# Nanobody CDR mutations against Universal stress protein F: what each one does at the interface

The target is Universal stress protein F from Alphaproteobacteria, and the sequence here may be only one domain of it. The binder is a nanobody (VHH). All structures and binding effects below are computed; nothing has been measured at the bench.

Target sequence: MYKKILVPMALDHGISPHTLEIAKALSAEGAEIVALHVYEMPQGSVSAYLDKDVVAEGFRAARTLLREKVSGLEGVQAEIVKGHTARTVIDFATQNKFDCIVIGSHEPGVSDYFLGSTASRVVRHAPCAVHVHRGL

Starting nanobody: QVQLVESGGGLVQPGGRLRLSCAASGFTFSRFEMQWYRQSPGTERELVAAIYAYSGSTDYGDSVKGRFTISRDNAKTTVYLEMNSLKPEDTATYYCSAWSGATEYWGRGTQVTVSS

Structure prediction before any mutation:
């Protein structure tokens, strides 16, 4: 039973609440569960063109959606940070001493047979246990 | 019993500054996102600032960005709002709130009035 579980959440798809349900099932009594969304800023020359107001609205919309996903779930906090998804998940888990990460197995546009790039990097580099949910 | 007690409101001239405090008790403060909202008569309550529990990331309403700063002190279980360059439009009742998934707590509010 884990005491501090990180659940990275991508918000741009209809994500099943199964990862949060799995985290609850793996949790000890009184465990902390943190639903984390990493907001990836546009990179390179595209970021130079973006209006700061558009970026701020996107971050706020992601914040709102994340809060909706966790609403009503006892013991689940929402967190949103800016950064590169896999690196940020790994660093967040390390810095805050998480003992488990529950993550989905694939990203948009990736074959069902392959682990997505975020999940692959998290499995290889996580400072703690990783539970990978492989929903088809 | 949960309490959120705001303080530091008052009357201030345009261009002035105030520091609001919200003392929290009765819950695990370090696990909650803390927020400041405000409401003027005849308007809907609007988000002023938020600070996340773990990351310390902050978010601000567009009308206060660059002028207000939210911070938290987990050891004192207190959240702050530093308000600079105050305008008459900032006149409102300011509410402290705490949120964690299924749970949301609200303070009673403190009045801020910006008037010449």
């Amino acid at each position: 039973m884990y005491k501090k579980i990180l659940v990275p959440m991508a918000l741009d798809h209809g994500i099943s609440p199964h990862t949060l349900e799995i985290a609850k099932a793996l949790s000890a009594e009184g465990a902390e569960i943190v639903a984390l969304h990493v907001y990836e800023m546009p990179q390179g020359s595209v970021s130079a063109y973006l209006d700061k107001d558009v970026v701020a609205e996107g971050f706020r919309a992601a914040r709102t959606l994340l809060r909706e996903k966790v609403s009503g779930l006892e013991g689940v906090q929402a967190e949103i940070v800016k950064g590169h998804t896999a690196r940020t998940v790994i660093d967040f888990a390390t810095q805050n001493k998480f003992d488990c990460i529950v993550i989905g197995s694939h990203e948009p546009g990736v074959s069902d047979y392959f682990l997505g790039s975020t999940a692959s990097r998290v499995v290889r580099h996580a400072p703690c246990a990783v539970h990978v949910h492989r929903g088809l | 019993q949960v309490q959120l007690v705001e303080s530091g409101g008052g009357l201030v001239q345009p261009g002035g500054r105030l520091r609001l405090s919200c003392a929290a008790s009765g819950f695990t403060f370090s696990r909650f996102e803390m927020q400041w909202y405000r409401q003027s008569p005849g308007t809907e309550r609007e988000l002023v600032a938020a600070i996340y529990a773990y990351s310390g990331s902050t978010d601000y309403g567009d009308s206060v960005k660059g002028r207000f700063t939210i911070s938290r002190d987990n050891a004192k279980t207190t959240v702050y709002l530093e308000m600079n360059s105050l305008k008459p439009e900032d006149t409102a009742t300011y509410y402290c709130s705490a949120w964690s998934g299924a749970t949301e707590y609200w303070g009673r509010g403190t009045q801020v009035t910006v008037s010449s």

Numbering is sequential along each chain, so the nanobody positions are not Kabat numbers.

## The target's site

The site combines a strand edge with a neighbouring helix. The strand residues are mainly E32, V34 and the run from G75 to V81, and the helix offers F59, R60, R63, L66 and R67. F92 and N96 come from another helical stretch. So the surface has greasy patches, exposed backbone and a row of positive charges.

In the starting design, CDR2 covers most of this. Binder Y52 and Y54 lie over the strand, while A53 and S55 hydrogen-bond to target E79. In CDR3, W99 rests on R67, V70 and A78, and G101 pairs backbone to backbone with V76. In CDR1, R31 and E33 form salt bridges with the target's E32 and its arginines. Each variant below is compared with the working design, meaning the best one so far.

## CDR2 aromatics and the CDR3 turn

The first variant is Y54Q + S57I + A102W, two mutations in CDR2 and one in CDR3. It is a far poorer predicted binder, so the starting design stays the working design. Originally, Y54 hydrogen-bonds to target E32 and touches V34, Q77, E79, F92 and N96, S57 only grazes I80 and V81, and A102 sits on G72. The model finds no placement it trusts for the variant, so its new contacts can't be read. Glutamine gives up an aromatic ring beside V34 and F92, which may contribute, but three mutations at once leave the blame unassigned.

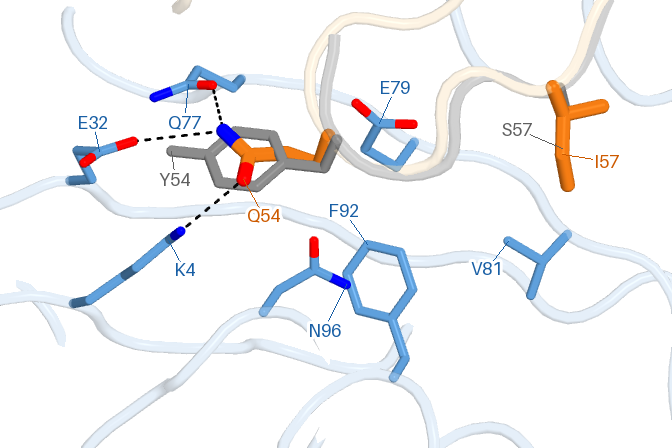
Close-up of Y54Q and S57I near target residues K4, E32, Q77, E79, V81, F92 and N96, with the old side chains in gray, the new ones in orange and the target in blue. In every panel, a dashed line is a polar contact in that particular model; only those that persist from model to model count as bonds in the text.

Next is Y52D, alone in CDR2. It is predicted to diminish binding greatly, and the mutation is dropped. Y52 hydrogen-bonds to target R63 and lies against R63, E79 and I80. With aspartate, the model again has no reliable pose. An acid could in principle pair with R63, but it has no ring to cover I80 and it brings negative charge towards E79, which probably hurts.

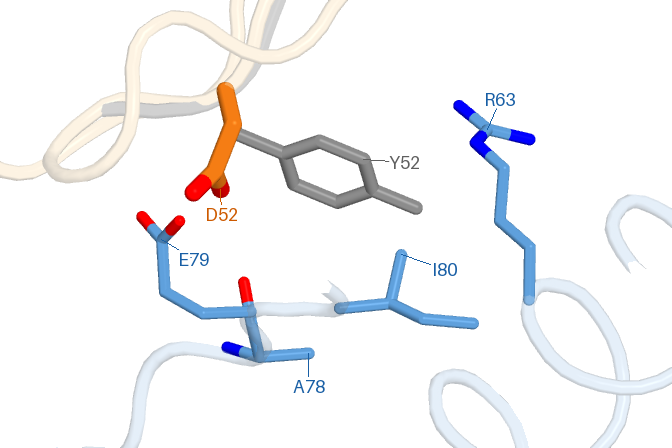
Close-up of Y52D, laid onto the earlier design's pose, with target residues R63, A78, E79 and I80.

The same position then takes Y52F. The modelled interaction gets stronger, and this variant becomes the working design. F52 loses the hydrogen bond to R63 but keeps its contact with R63, E79 and I80 and adds A78. Nearby, binder S57 now hydrogen-bonds to the backbone of I80, and D59 forms a salt bridge with R63. The likely reading is that the ring matters here more than its hydroxyl.

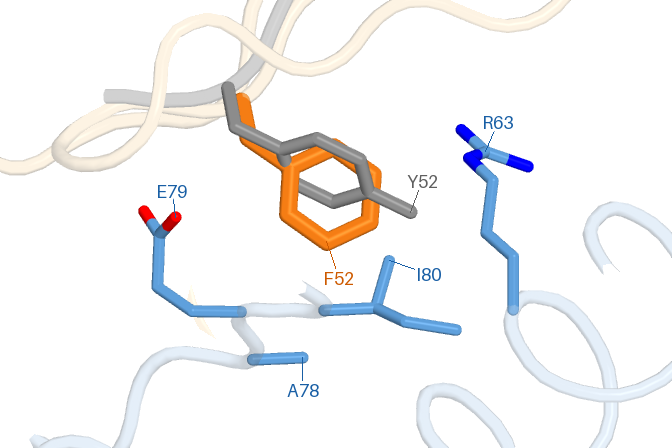
Close-up of Y52F with target residues R63, A78, E79 and I80.

F52L + S55Y + S57R changes three CDR2 positions together. The result is a much poorer predicted binder, and F52, S55 and S57 all stay. Before the change, F52 covers R63, A78, E79 and I80, S55 hydrogen-bonds to E79 through both backbone and side chain, and S57 bonds to the backbone of I80. No trustworthy pose replaces these contacts. Leucine is greasy but not aromatic, and the other two mutations put large side chains where small ones sat; the variant can't say which change does the damage.

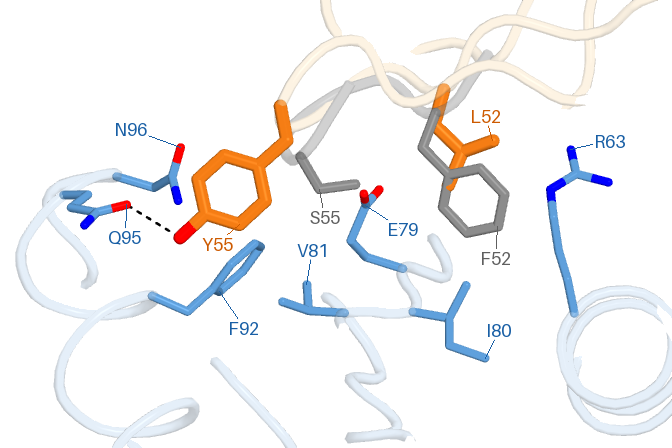
Close-up of F52L and S55Y with target residues R63, E79, I80, V81, F92, Q95 and N96.

In CDR3, G101H is tested by itself. Predicted binding drops sharply, so the glycine remains. G101 makes backbone-to-backbone hydrogen bonds with target G72 and V76, and with histidine the model can't place the complex confidently. Glycine has no side chain, so a plausible cause is that an imidazole ring doesn't fit where the two backbones run this close.

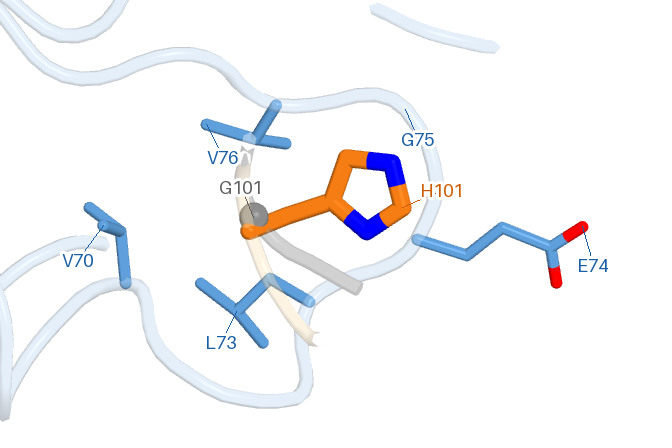
Close-up of G101H with target residues V70, L73, E74, G75 and V76.

## The edges of the site: S57 and R31

S57A removes a hydroxyl from CDR2. Predicted binding is essentially unchanged, and the working design keeps S57. The hydrogen bond from S57 to the backbone of I80 disappears, leaving A57 in only light contact with I80, and D59 loses its salt bridge with R63. In exchange, the side chain of S55 now bonds to the backbone of I80, which may make up for much of the loss.

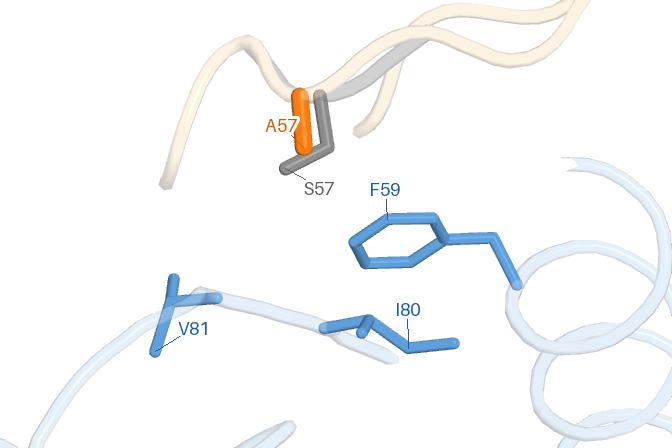
Close-up of S57A with target residues F59, I80 and V81.

R31T moves to CDR1. This variant is a poorer predicted binder, and R31 is retained. R31 has a salt bridge with target E32, a side-chain hydrogen bond to the backbone of G30 and a backbone hydrogen bond to Q77. T31 makes only slight contact with E32 and Q77, and CDR3 loses some contacts with G72 and L73 as well. Threonine is short and uncharged, so it can't answer the negative charge of E32.

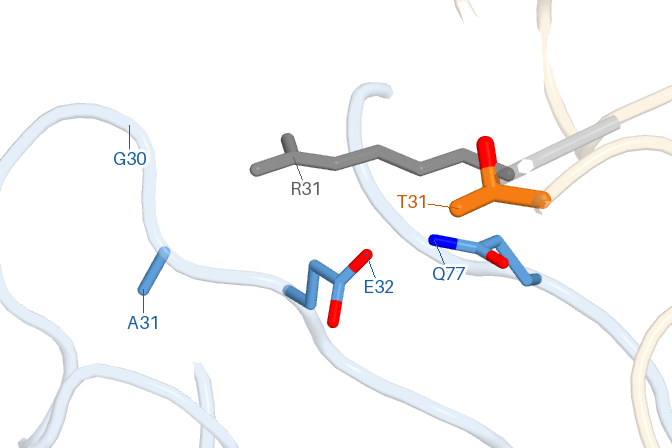
Close-up of R31T with target residues G30, A31, E32 and Q77.

## The middle of CDR2, with the CDR3 tip

Y54I + S100Q + A102G combines one CDR2 mutation with two in CDR3. Together they are predicted to boost binding by a large margin, and all three enter the working design. I54 loses the hydrogen bond to E32 and the contacts with K4 and Q77, but it still touches V34, E79 and F92, gains N96 and keeps its backbone hydrogen bond to E79. Q100 now reaches G75 and Q77, where S100 made little contact. G102 actually touches the target less than A102 did. Isoleucine suits the greasy surface of V34 and F92, but the gain belongs to the set, not to any one mutation.

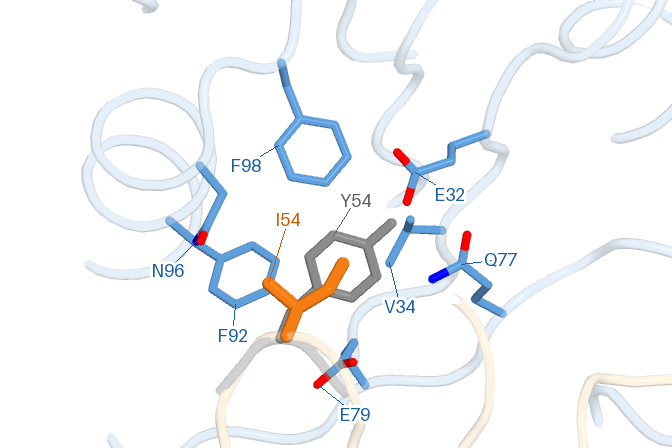
Close-up of Y54I with target residues E32, V34, Q77, E79, F92, N96 and F98.

S55F tests the neighbouring position alone. The modelled interaction gets weaker, and S55 stays. F55 finds new greasy contacts with L36, V81 and F92 and keeps its backbone hydrogen bond to E79. What it loses are the serine side chain's hydrogen bonds to E79 and to the backbone of I80, while I54 lets go of V34 and N96. Phenylalanine's side chain can't replace those hydrogen bonds, and the added grease doesn't seem to compensate.

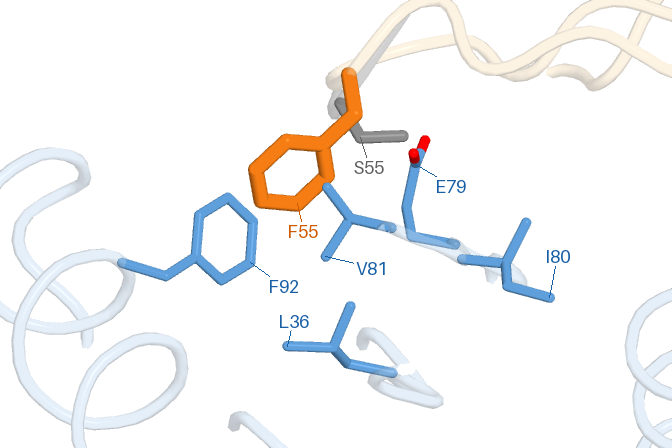
Close-up of S55F with target residues L36, E79, I80, V81 and F92.

F52H + A53Y + T58F again spreads three mutations over CDR2. It comes out as a far poorer predicted binder, and none is carried forward. F52 had been sitting on R63, L66, A78, E79 and I80, A53 gives a backbone hydrogen bond to E79, and T58 has only marginal contact with target F59. The model offers no dependable pose for the variant. Histidine is more polar than phenylalanine, a poor match for L66 and I80, but the two bulky additions could be equally responsible.

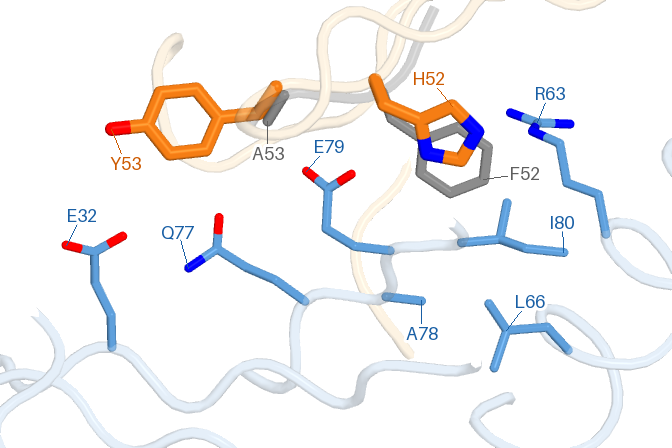
Close-up of F52H and A53Y with target residues E32, R63, L66, Q77, A78, E79 and I80.

## CDR2 beside the target's helix

D59K reverses a charge. It is predicted to diminish binding, and D59 stays. D59 lies against target R60 and R63 and forms salt bridges with both; K59 touches only F59. Hydrogen bonds to the backbone of I80 from S55 and S57 also vanish. Some contacts appear in CDR3, including a salt bridge between E104 and R67, but they don't rescue the prediction. A positive lysine next to two arginines most likely repels them.

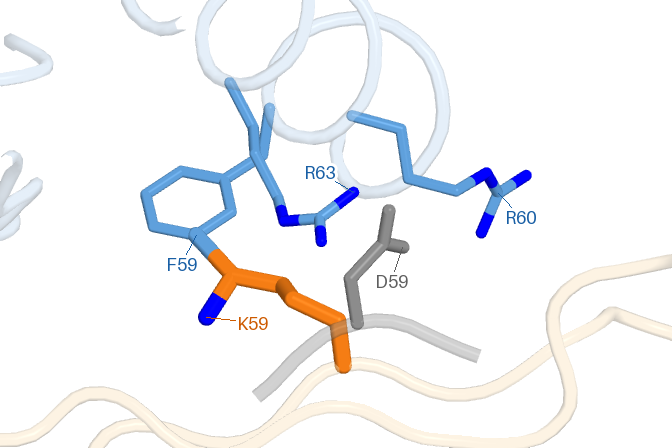
Close-up of D59K with target residues F59, R60 and R63.

T58N swaps one small polar residue for another next door. The prediction barely moves, and T58 is kept. Both side chains make just a glancing contact with target F59, so there is little here to gain or lose.

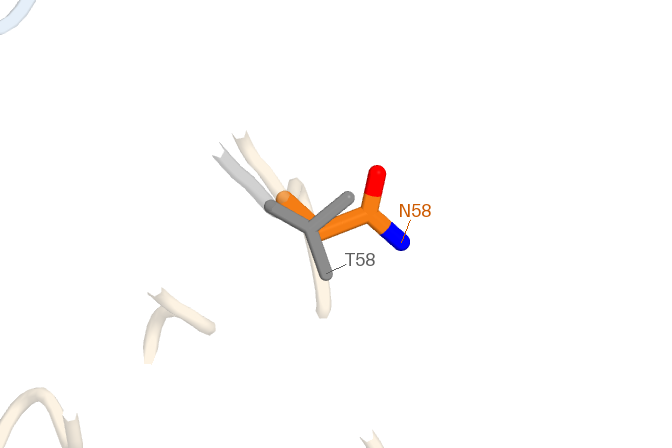
Close-up of T58N, where no target residue is close enough to be drawn.

## The CDR3 base and tip

W99F trims a large aromatic to a smaller one. It is a better predicted binder and becomes the working design. W99 covers R67, V70 and A78, while F99 rests on R67 and S71. Elsewhere in CDR3, G101 and G102 gain backbone hydrogen bonds with G75 and S71, and E104 forms a salt bridge with R67; E33 loses its own salt bridge with R67, and Q100 loses Q77. The smaller ring may let the loop settle closer. The same three CDR3 gains appear with D59K, though, so they don't guarantee a better design by themselves.

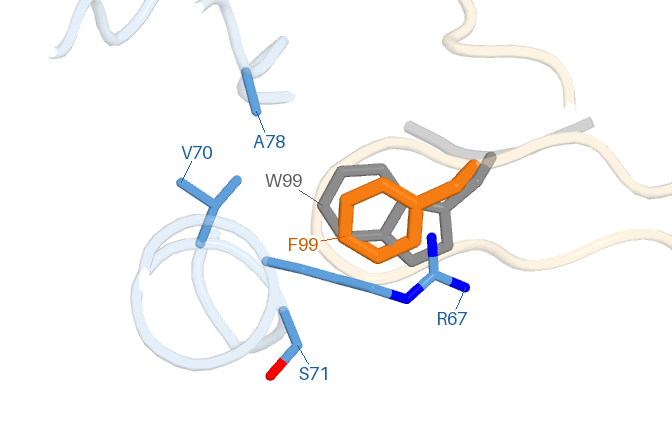
Close-up of W99F with target residues R67, V70, S71 and A78.

Q100R adds length and charge at the tip. Predicted binding stays level, and Q100 remains. R100 extends its contact from G75 to V76 and Q77, but none of these is acidic, so the new charge finds no partner there. Binder D62 also ends up near target E57, an unfavourable pairing of like charges.

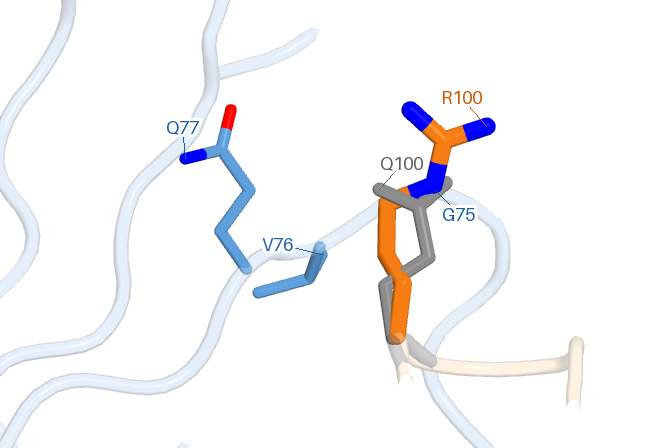
Close-up of Q100R with target residues G75, V76 and Q77.

## CDR1 facing the target's arginines

E33M replaces an acid with a greasy, flexible side chain. The modelled interaction is about as strong as before, and E33 stays. The salt bridge to R63 is lost, but M33 lies against R67 and binder Q35 gains a hydrogen bond to R67. These new contacts may offset the missing charge pair.

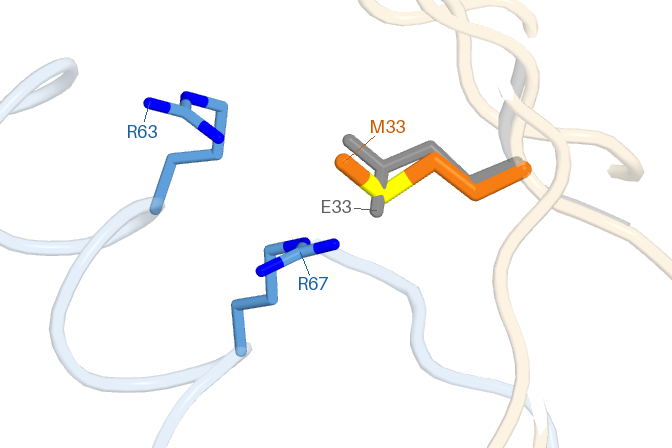
Close-up of E33M with target residues R63 and R67.

## The full interface

The best design overall is therefore the one reached with W99F. It carries Y52F, Y54I, W99F, S100Q and A102G, and is a far better predicted binder than the starting nanobody.

Final nanobody: QVQLVESGGGLVQPGGRLRLSCAASGFTFSRFEMQWYRQSPGTERELVAAIFAISGSTDYGDSVKGRFTISRDNAKTTVYLEMNSLKPEDTATYYCSAFQGGTEYWGRGTQVTVSS

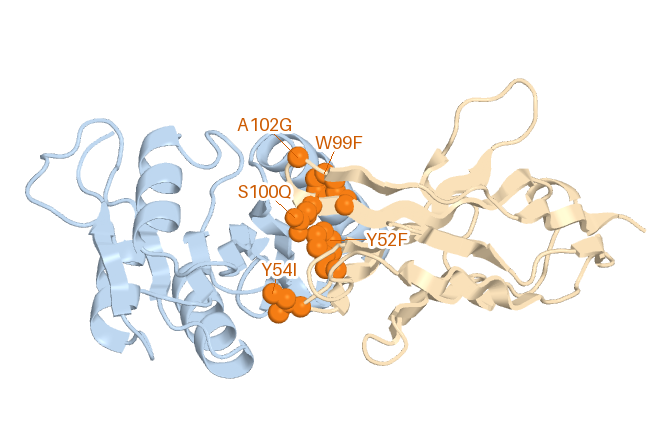
The whole final complex, with the target in pale blue, the binder in pale orange and the side chains that differ from the start shown as orange spheres.

## What this target wants from a binder

The predictions favor a CDR2 that is greasy at two points and small and polar between them. Position 52 wants a nonpolar aromatic ring over R63, A78 and I80: phenylalanine beats tyrosine, and aspartate fails badly. Leucine and histidine also fail there, but only in company with other mutations. Position 54 seems to suit isoleucine against V34 and F92, though that evidence comes from a combined variant. Position 55 favors serine, whose side chain hydrogen-bonds at E79 and I80, over phenylalanine.

Charge matters around the edges. Position 59 should stay acidic to face R60 and R63, and position 31 does better with arginine than threonine near E32. Position 33 accepts either glutamate or methionine.

In CDR3, phenylalanine is preferred to tryptophan at 99, and G101 should stay a glycine so the backbones can pair. Glycine at 102 belongs to a successful set but isn't proven alone. Positions 57, 58 and 100 tolerate the single swaps tried: alanine, asparagine and arginine, respectively.

The things to avoid are an acid at 52, a positive charge at 59, a bulky ring at 55 and any histidine-like side chain at 101.